# Side-chain substitutions in a minibinder against a Bacillota protein

The target is the large polyvalent protein associated domain-containing protein from Bacillota, or possibly one domain of it.

Target sequence: MKVRYVGTTFGFGIDGLTNHKIYNCIAIESPFLRVIDDSGEDYLYSAINPGEFEGESEGHWEIINDNKNRDLFKLMNTNKK

Starting sequence of the 72-residue minibinder: MREVVEEIVSLIYQISGYKGRLAERYLFSKLREGEASREFLADFIKFSLIRFRGKMSPDVQRRLEELLRRVQ

This is the structural model for those sequences.
Amino acid sequence: MKVRYVGTTFGFGIDGLTNHKIYNCIAIESPFLRVIDDSGEDYLYSAINPGEFEGESEGHWEIINDNKNRDLFKLMNTNKK
Amino acid sequence: MREVVEEIVSLIYQISGYKGRLAERYLFSKLREGEASREFLADFIKFSLIRFRGKMSPDVQRRLEELLRRVQ
Repeated sequence: MKVRYVGTTFGFGIDGLTNHKIYNCIAIESPFLRVIDDSGEDYLYSAINPGEFEGESEGHWEIINDNKNRDLFKLMNTNKK
Repeated sequence: MREVVEEIVSLIYQISGYKGRLAERYLFSKLREGEASREFLADFIKFSLIRFRGKMSPDVQRRLEELLRRVQ
């Protein structure tokens, strides 16, 4: 699965995400995505607000490639309700 | 709060050198700005326990949880 991060580059705090960069999502640990970030290592990021700490800025994911079951689509649309 | 920040940074370096460098820059910046309150550090530790789930040794996780209790 592949996702694009849209938000502030390096997010807040210890995030390793770059705006508009595409990342490999290797697992879903609901409500989080396990993503190989800029460090080259996998970490958990919110499926809804991946770049948010302190509540000031909101990032989001764009789905580039989902799996056969469309699990990224299901997770991201379920949490909007 | 300096001692708490130093220990948080040290524990994160044990998880990842990359994340340790980011945490060091971020948390010491907050200290210099007078923004490293007990509430801020508690929230940062809670956030870190989620972000690093599956990446921490039991000792690192326990020490972060102890720090969390200390600042709450």

All structures and binding outcomes described here come from prediction, and none has been measured.

Step 1. Changing binder lysine 55 to glycine sharply decreases predicted affinity. This loop lysine forms a salt bridge with target Asp42, hydrogen bonds to its backbone and rests against target Tyr43. Glycine has no side chain to offer, and the model finds no reliable placement for the variant.

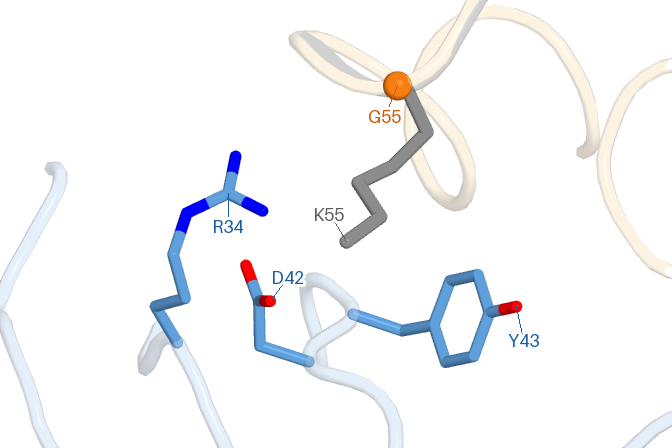
Lysine 55 to glycine, with the old side chain in gray, the new residue in orange and target Arg34, Asp42 and Tyr43 in blue. Dashes in these pictures mark polar contacts in a single prediction; the text follows the consensus of the predictions, so the two can differ.

Step 2. With lysine 55 changed to leucine instead, the binder is predicted to bind far worse than the starting design. Its placement is again uncertain. Hydrophobic bulk does not replace the lysine, which suggests that the charge facing target Asp42 matters.

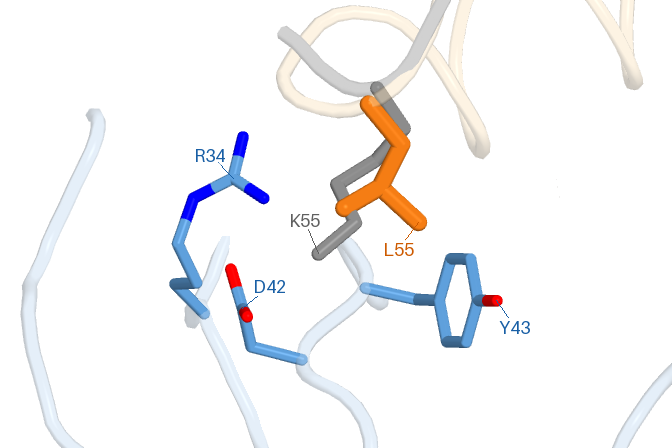
Lysine 55 to leucine, overlaid on the earlier design's pose near target Arg34, Asp42 and Tyr43.

Step 3. Three substitutions, phenylalanine 40 to leucine, phenylalanine 52 to tryptophan and arginine 53 to lysine, make binding much less likely, by the model. Beforehand, binder Phe40 lies against target Phe53 and Glu54, binder Phe52 against target Ile14 and Tyr43, and binder Arg53 pairs with target Glu29. No dependable complex emerges, and no single change can be blamed. The starting sequence remains the working design.

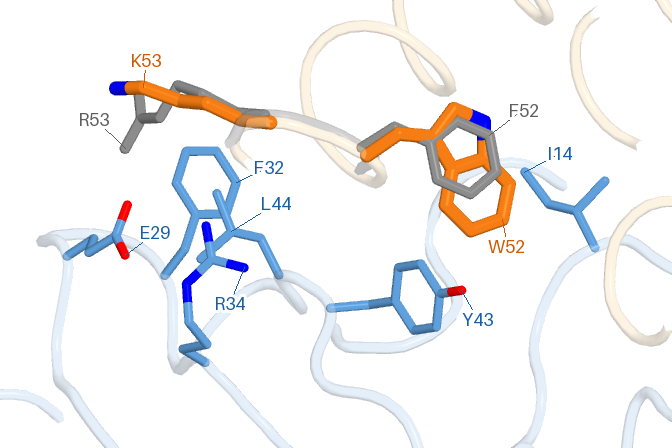
Arginine 53 to lysine and phenylalanine 52 to tryptophan, with target Ile14, Glu29, Arg34 and Tyr43.

Step 4. Predicted affinity increases when aspartate 43, in binder helix 3, is changed to tyrosine. Both residues touch target Phe53, but an aromatic ring is probably a better partner for it than a carboxylate. Nearby, binder Phe44 shifts from target Phe53 to Phe12, which binder Phe47 now also reaches. The substitution is kept.

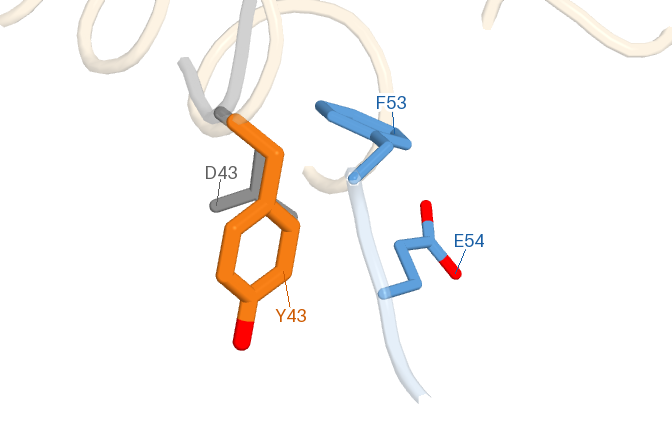
Aspartate 43 to tyrosine, beside target Phe53 and Glu54.

Step 5. A variant combining tyrosine 18 to tryptophan, isoleucine 50 to valine and arginine 51 to glutamine is predicted to bind more tightly. In helix 2, the larger ring of Trp18 retains target Asp38 and Ser39 and extends to Phe10 and Gly16. In helix 3, Val50 still meets target Phe32, while Gln51 replaces a salt bridge to target Asp15 with a hydrogen bond and adds contact with target Ile14. All three are carried forward, although this step cannot apportion the credit.

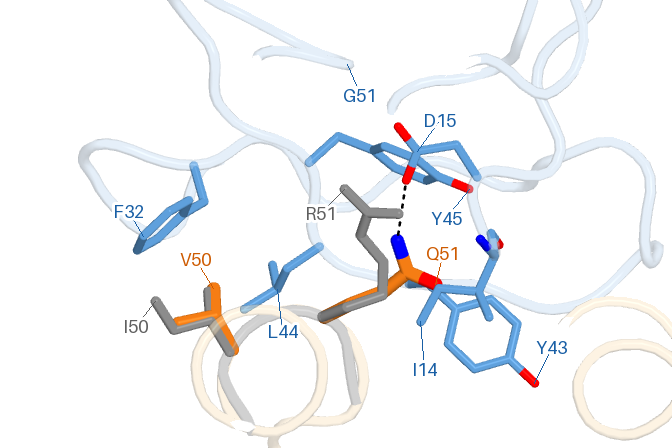
Arginine 51 to glutamine and isoleucine 50 to valine, with target Ile14, Asp15, Phe32 and Leu44.

Step 6. Changing phenylalanine 47 to tyrosine gives a design that is predicted to bind better. This helix 3 ring stays against target Phe12, Ile14 and Asp15, and now hydrogen bonds to Asp15 and the backbone of target Gly51. Binder Tyr43 also gains contact with target Glu52. The added hydroxyl appears to satisfy polar groups at no cost in packing, and the variant becomes the working design.

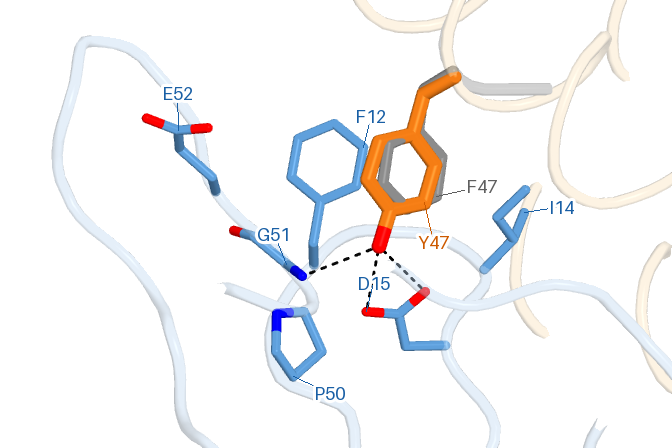
Phenylalanine 47 to tyrosine, among target Phe12, Ile14, Asp15 and Gly51.

Step 7. Together, lysine 19 to asparagine, tyrosine 47 to threonine and valine 50 to isoleucine greatly decrease predicted affinity. In helix 2, Lys19 forms a salt bridge with target Asp37 and hydrogen bonds to target Tyr45 and the Ile14 backbone, whereas asparagine reaches only target Tyr43. Thr47 retains only target Phe12, and Ile50 still meets target Phe32. The two shortened side chains are the likelier causes, but neither is isolated.

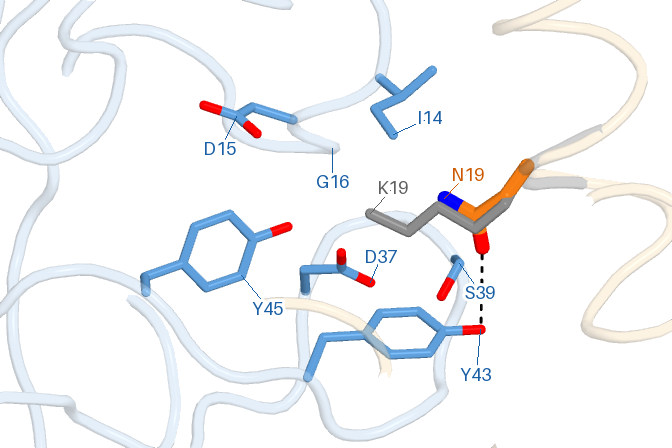
Lysine 19 to asparagine, with target Ile14, Asp37, Tyr43 and Tyr45.

Step 8. Returning glutamine 51 to arginine yields a binder predicted to bind much more weakly. The salt bridge with target Asp15 is restored, but binder Tyr47 loses its bond to target Gly51, and binder Tyr43 loses both its packing on target Glu52 and a hydrogen bond to that backbone. The longer, charged side chain seems to unsettle the tyrosines, so glutamine is favored in this background.

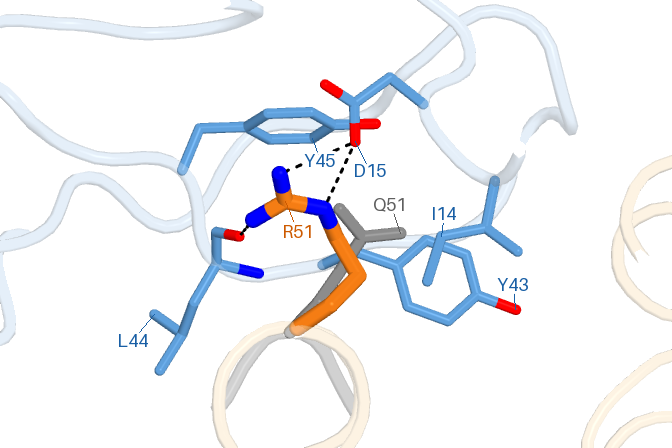
Glutamine 51 to arginine, facing target Ile14, Asp15, Tyr43, Leu44 and Tyr45.

Step 9. After phenylalanine 44 is changed to tyrosine, the design is predicted to bind worse. The helix 3 ring keeps target Phe12 and Ile14 and gains a hydrogen bond to the backbone of target Gly13, as does binder Ala23. Binder Tyr43, however, no longer lies against target Glu52. Accommodating the hydroxyl may cost more than the new bonds return, and Phe44 stays.

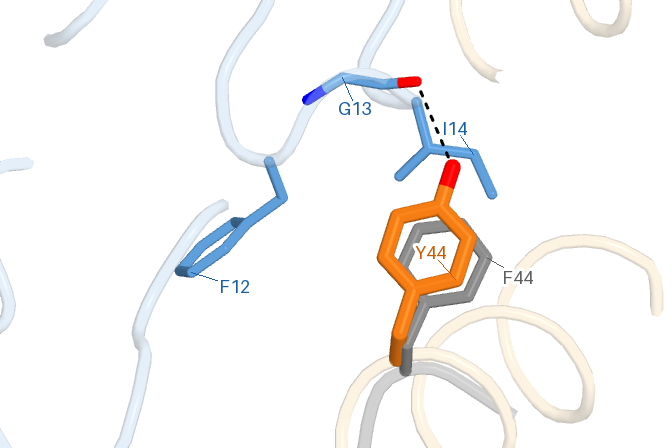
Phenylalanine 44 to tyrosine, next to target Phe12, Gly13 and Ile14.

Step 10. The substitution of arginine 25 to glutamate leaves predicted affinity essentially unchanged. This helix 2 arginine only grazes target Phe10, and glutamate makes no persistent contact, so the position is probably too peripheral for its charge to matter. The change is not adopted.

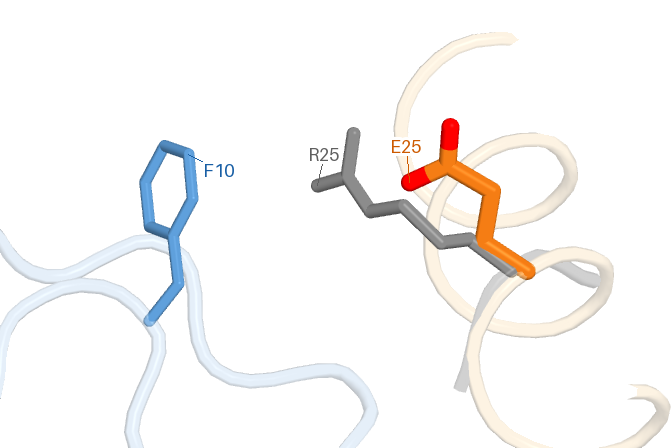
Arginine 25 to glutamate, near target Phe10.

Step 11. With tyrosine 47 changed to lysine, the design is less likely to bind, by the model. Lysine touches target Phe12 and hydrogen bonds to the target's Glu52 backbone, but gives up Ile14, Asp15 and Gly51. Binder Tyr43 also parts from Glu52. A flexible chain apparently cannot match a broad ring with a polar tip.

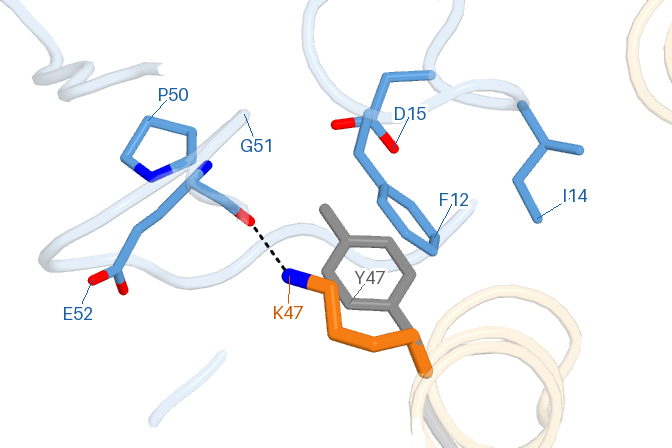
Tyrosine 47 to lysine, with target Phe12, Ile14, Asp15, Gly51 and Glu52.

Step 12. Predicted affinity decreases steeply when serine 16 is changed to leucine. This binder loop serine only brushes target Tyr43 in the working design, yet the variant cannot be placed with confidence. So slight a contact does not explain the loss, though the loop may lack room for leucine.

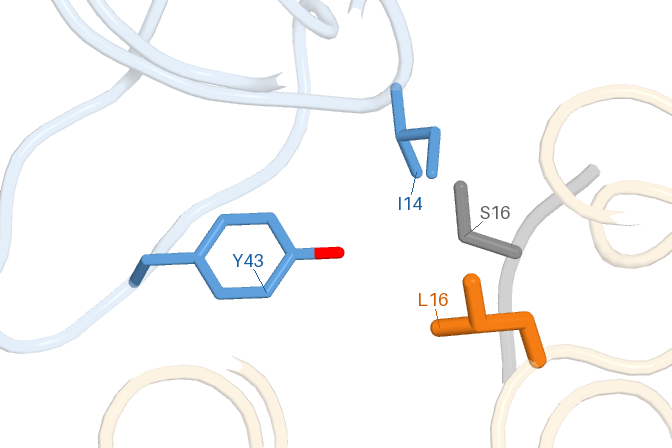
Serine 16 to leucine, near target Ile14 and Tyr43.

Step 13. Changing lysine 19 to arginine gives a variant predicted to bind far worse. Arginine keeps the salt bridge to target Asp37 and adds one to target Asp15, but drops the hydrogen bond to target Tyr45. As in step 8, binder Tyr43 and Tyr47 lose their bonds to target Glu52 and Gly51. The site thus seems to select for lysine's shape as well as its charge.

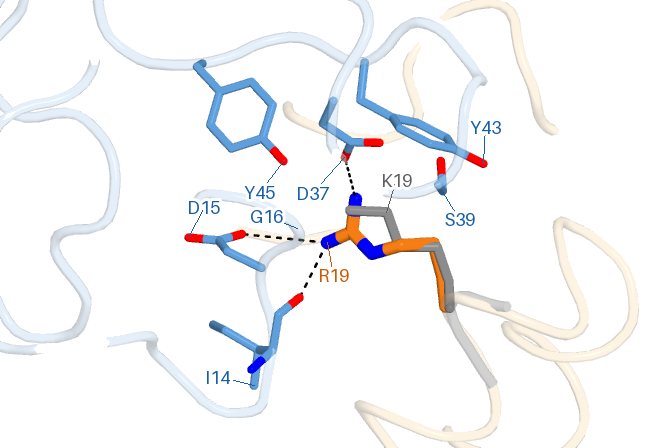
Lysine 19 to arginine, among target Ile14, Asp15, Asp37 and Tyr45.

Step 14. Combining tyrosine 43 to lysine, tyrosine 47 to phenylalanine and glutamine 51 to arginine makes the binder far less likely to bind, by the model. Lys43 keeps only target Phe53, while Phe47 leaves target Phe12, Ile14 and Asp15 for Glu52 and Phe53. Binder Arg51 makes no salt bridge here. Steps 6 and 8 already argue against the latter two substitutions, so the cost of the lysine is unknown.

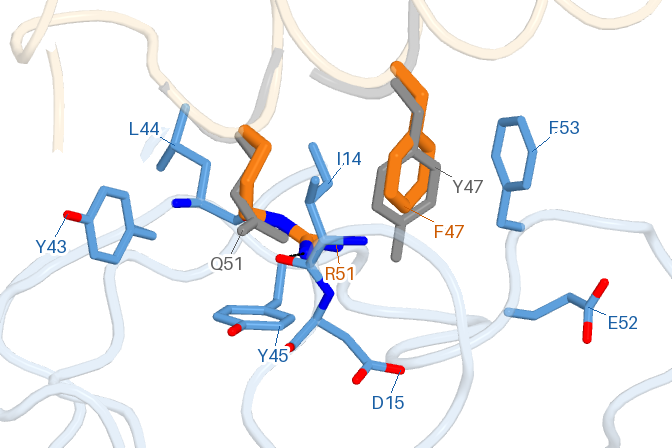
Glutamine 51 to arginine and tyrosine 47 to phenylalanine, with target Asp15, Leu44, Glu52 and Phe53.

Step 15. The binder is predicted to bind more weakly when glutamine 51 is changed to lysine. Like arginine in step 8, lysine pairs with target Asp15 while the binder's tyrosines lose their bonds to target Gly51 and Glu52. The repetition suggests that a neutral partner for Asp15 suits this position better than a cation.

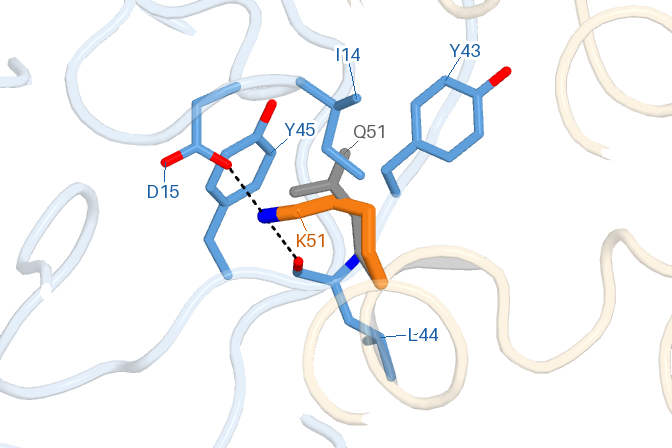
Glutamine 51 to lysine, facing target Ile14, Asp15, Tyr43, Leu44 and Tyr45.

Step 16. The binder substitutions alanine 23 to glycine, tyrosine 43 to phenylalanine and phenylalanine 44 to alanine cause a large decrease in predicted affinity. In the working design, Ala23 lightly touches target Gly13 and Ile14, Tyr43 bonds to target Glu52, and Phe44 covers target Phe12 and Ile14. The variant has no trustworthy docked structure. Lost packing, a lost hydroxyl and a more flexible helix 2 could each contribute.

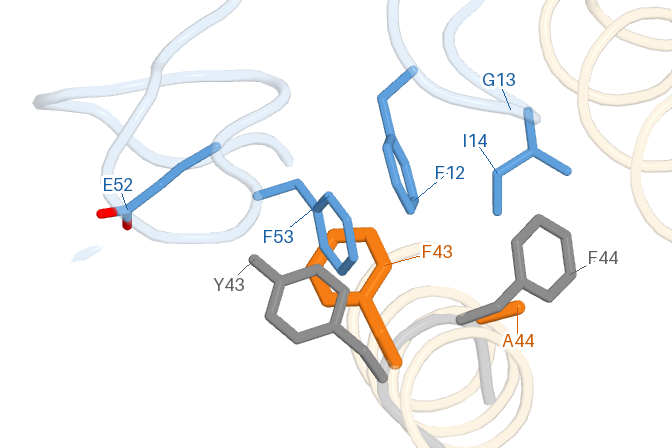
Tyrosine 43 to phenylalanine and phenylalanine 44 to alanine, overlaid on the earlier design's pose with target Phe12, Ile14, Glu52 and Phe53.

The best design is therefore that of step 6, which is predicted to bind far better than the starting sequence, with a confidently modelled interface. It carries tyrosine 18 to tryptophan, aspartate 43 to tyrosine, phenylalanine 47 to tyrosine, isoleucine 50 to valine and arginine 51 to glutamine.

Final sequence: MREVVEEIVSLIYQISGWKGRLAERYLFSKLREGEASREFLAYFIKYSLVQFRGKMSPDVQRRLEELLRRVQ

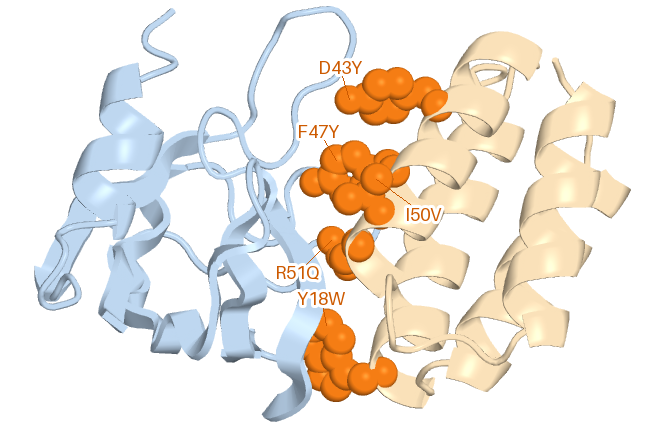
The whole final complex, with the target in pale blue, the binder in pale orange and side chains that differ from the start as orange spheres.

The predictions favor a binder that covers the target loop from Phe10 to Gly16 with aromatic and hydrophobic side chains: Trp18, Leu22 and Tyr26 from helix 2, and Tyr43, Phe44, Tyr47 and Phe52 from helix 3. Tyrosine is preferred at binder positions 43 and 47, where it reaches the target backbone at Glu52 and Gly51, and phenylalanine at 44. Around this core, the model favors a neutral glutamine at 51 facing target Asp15, and lysines at 19 and 55 facing target Asp37 and Asp42.

The predictions disfavor replacing either lysine, putting a bulky leucine at binder position 16, or removing the ring at 47. They also argue against adding salt bridges to target Asp15 from position 19 or 51, since each such addition comes with weaker predicted binding and the loss of the tyrosines' bonds to the target backbone.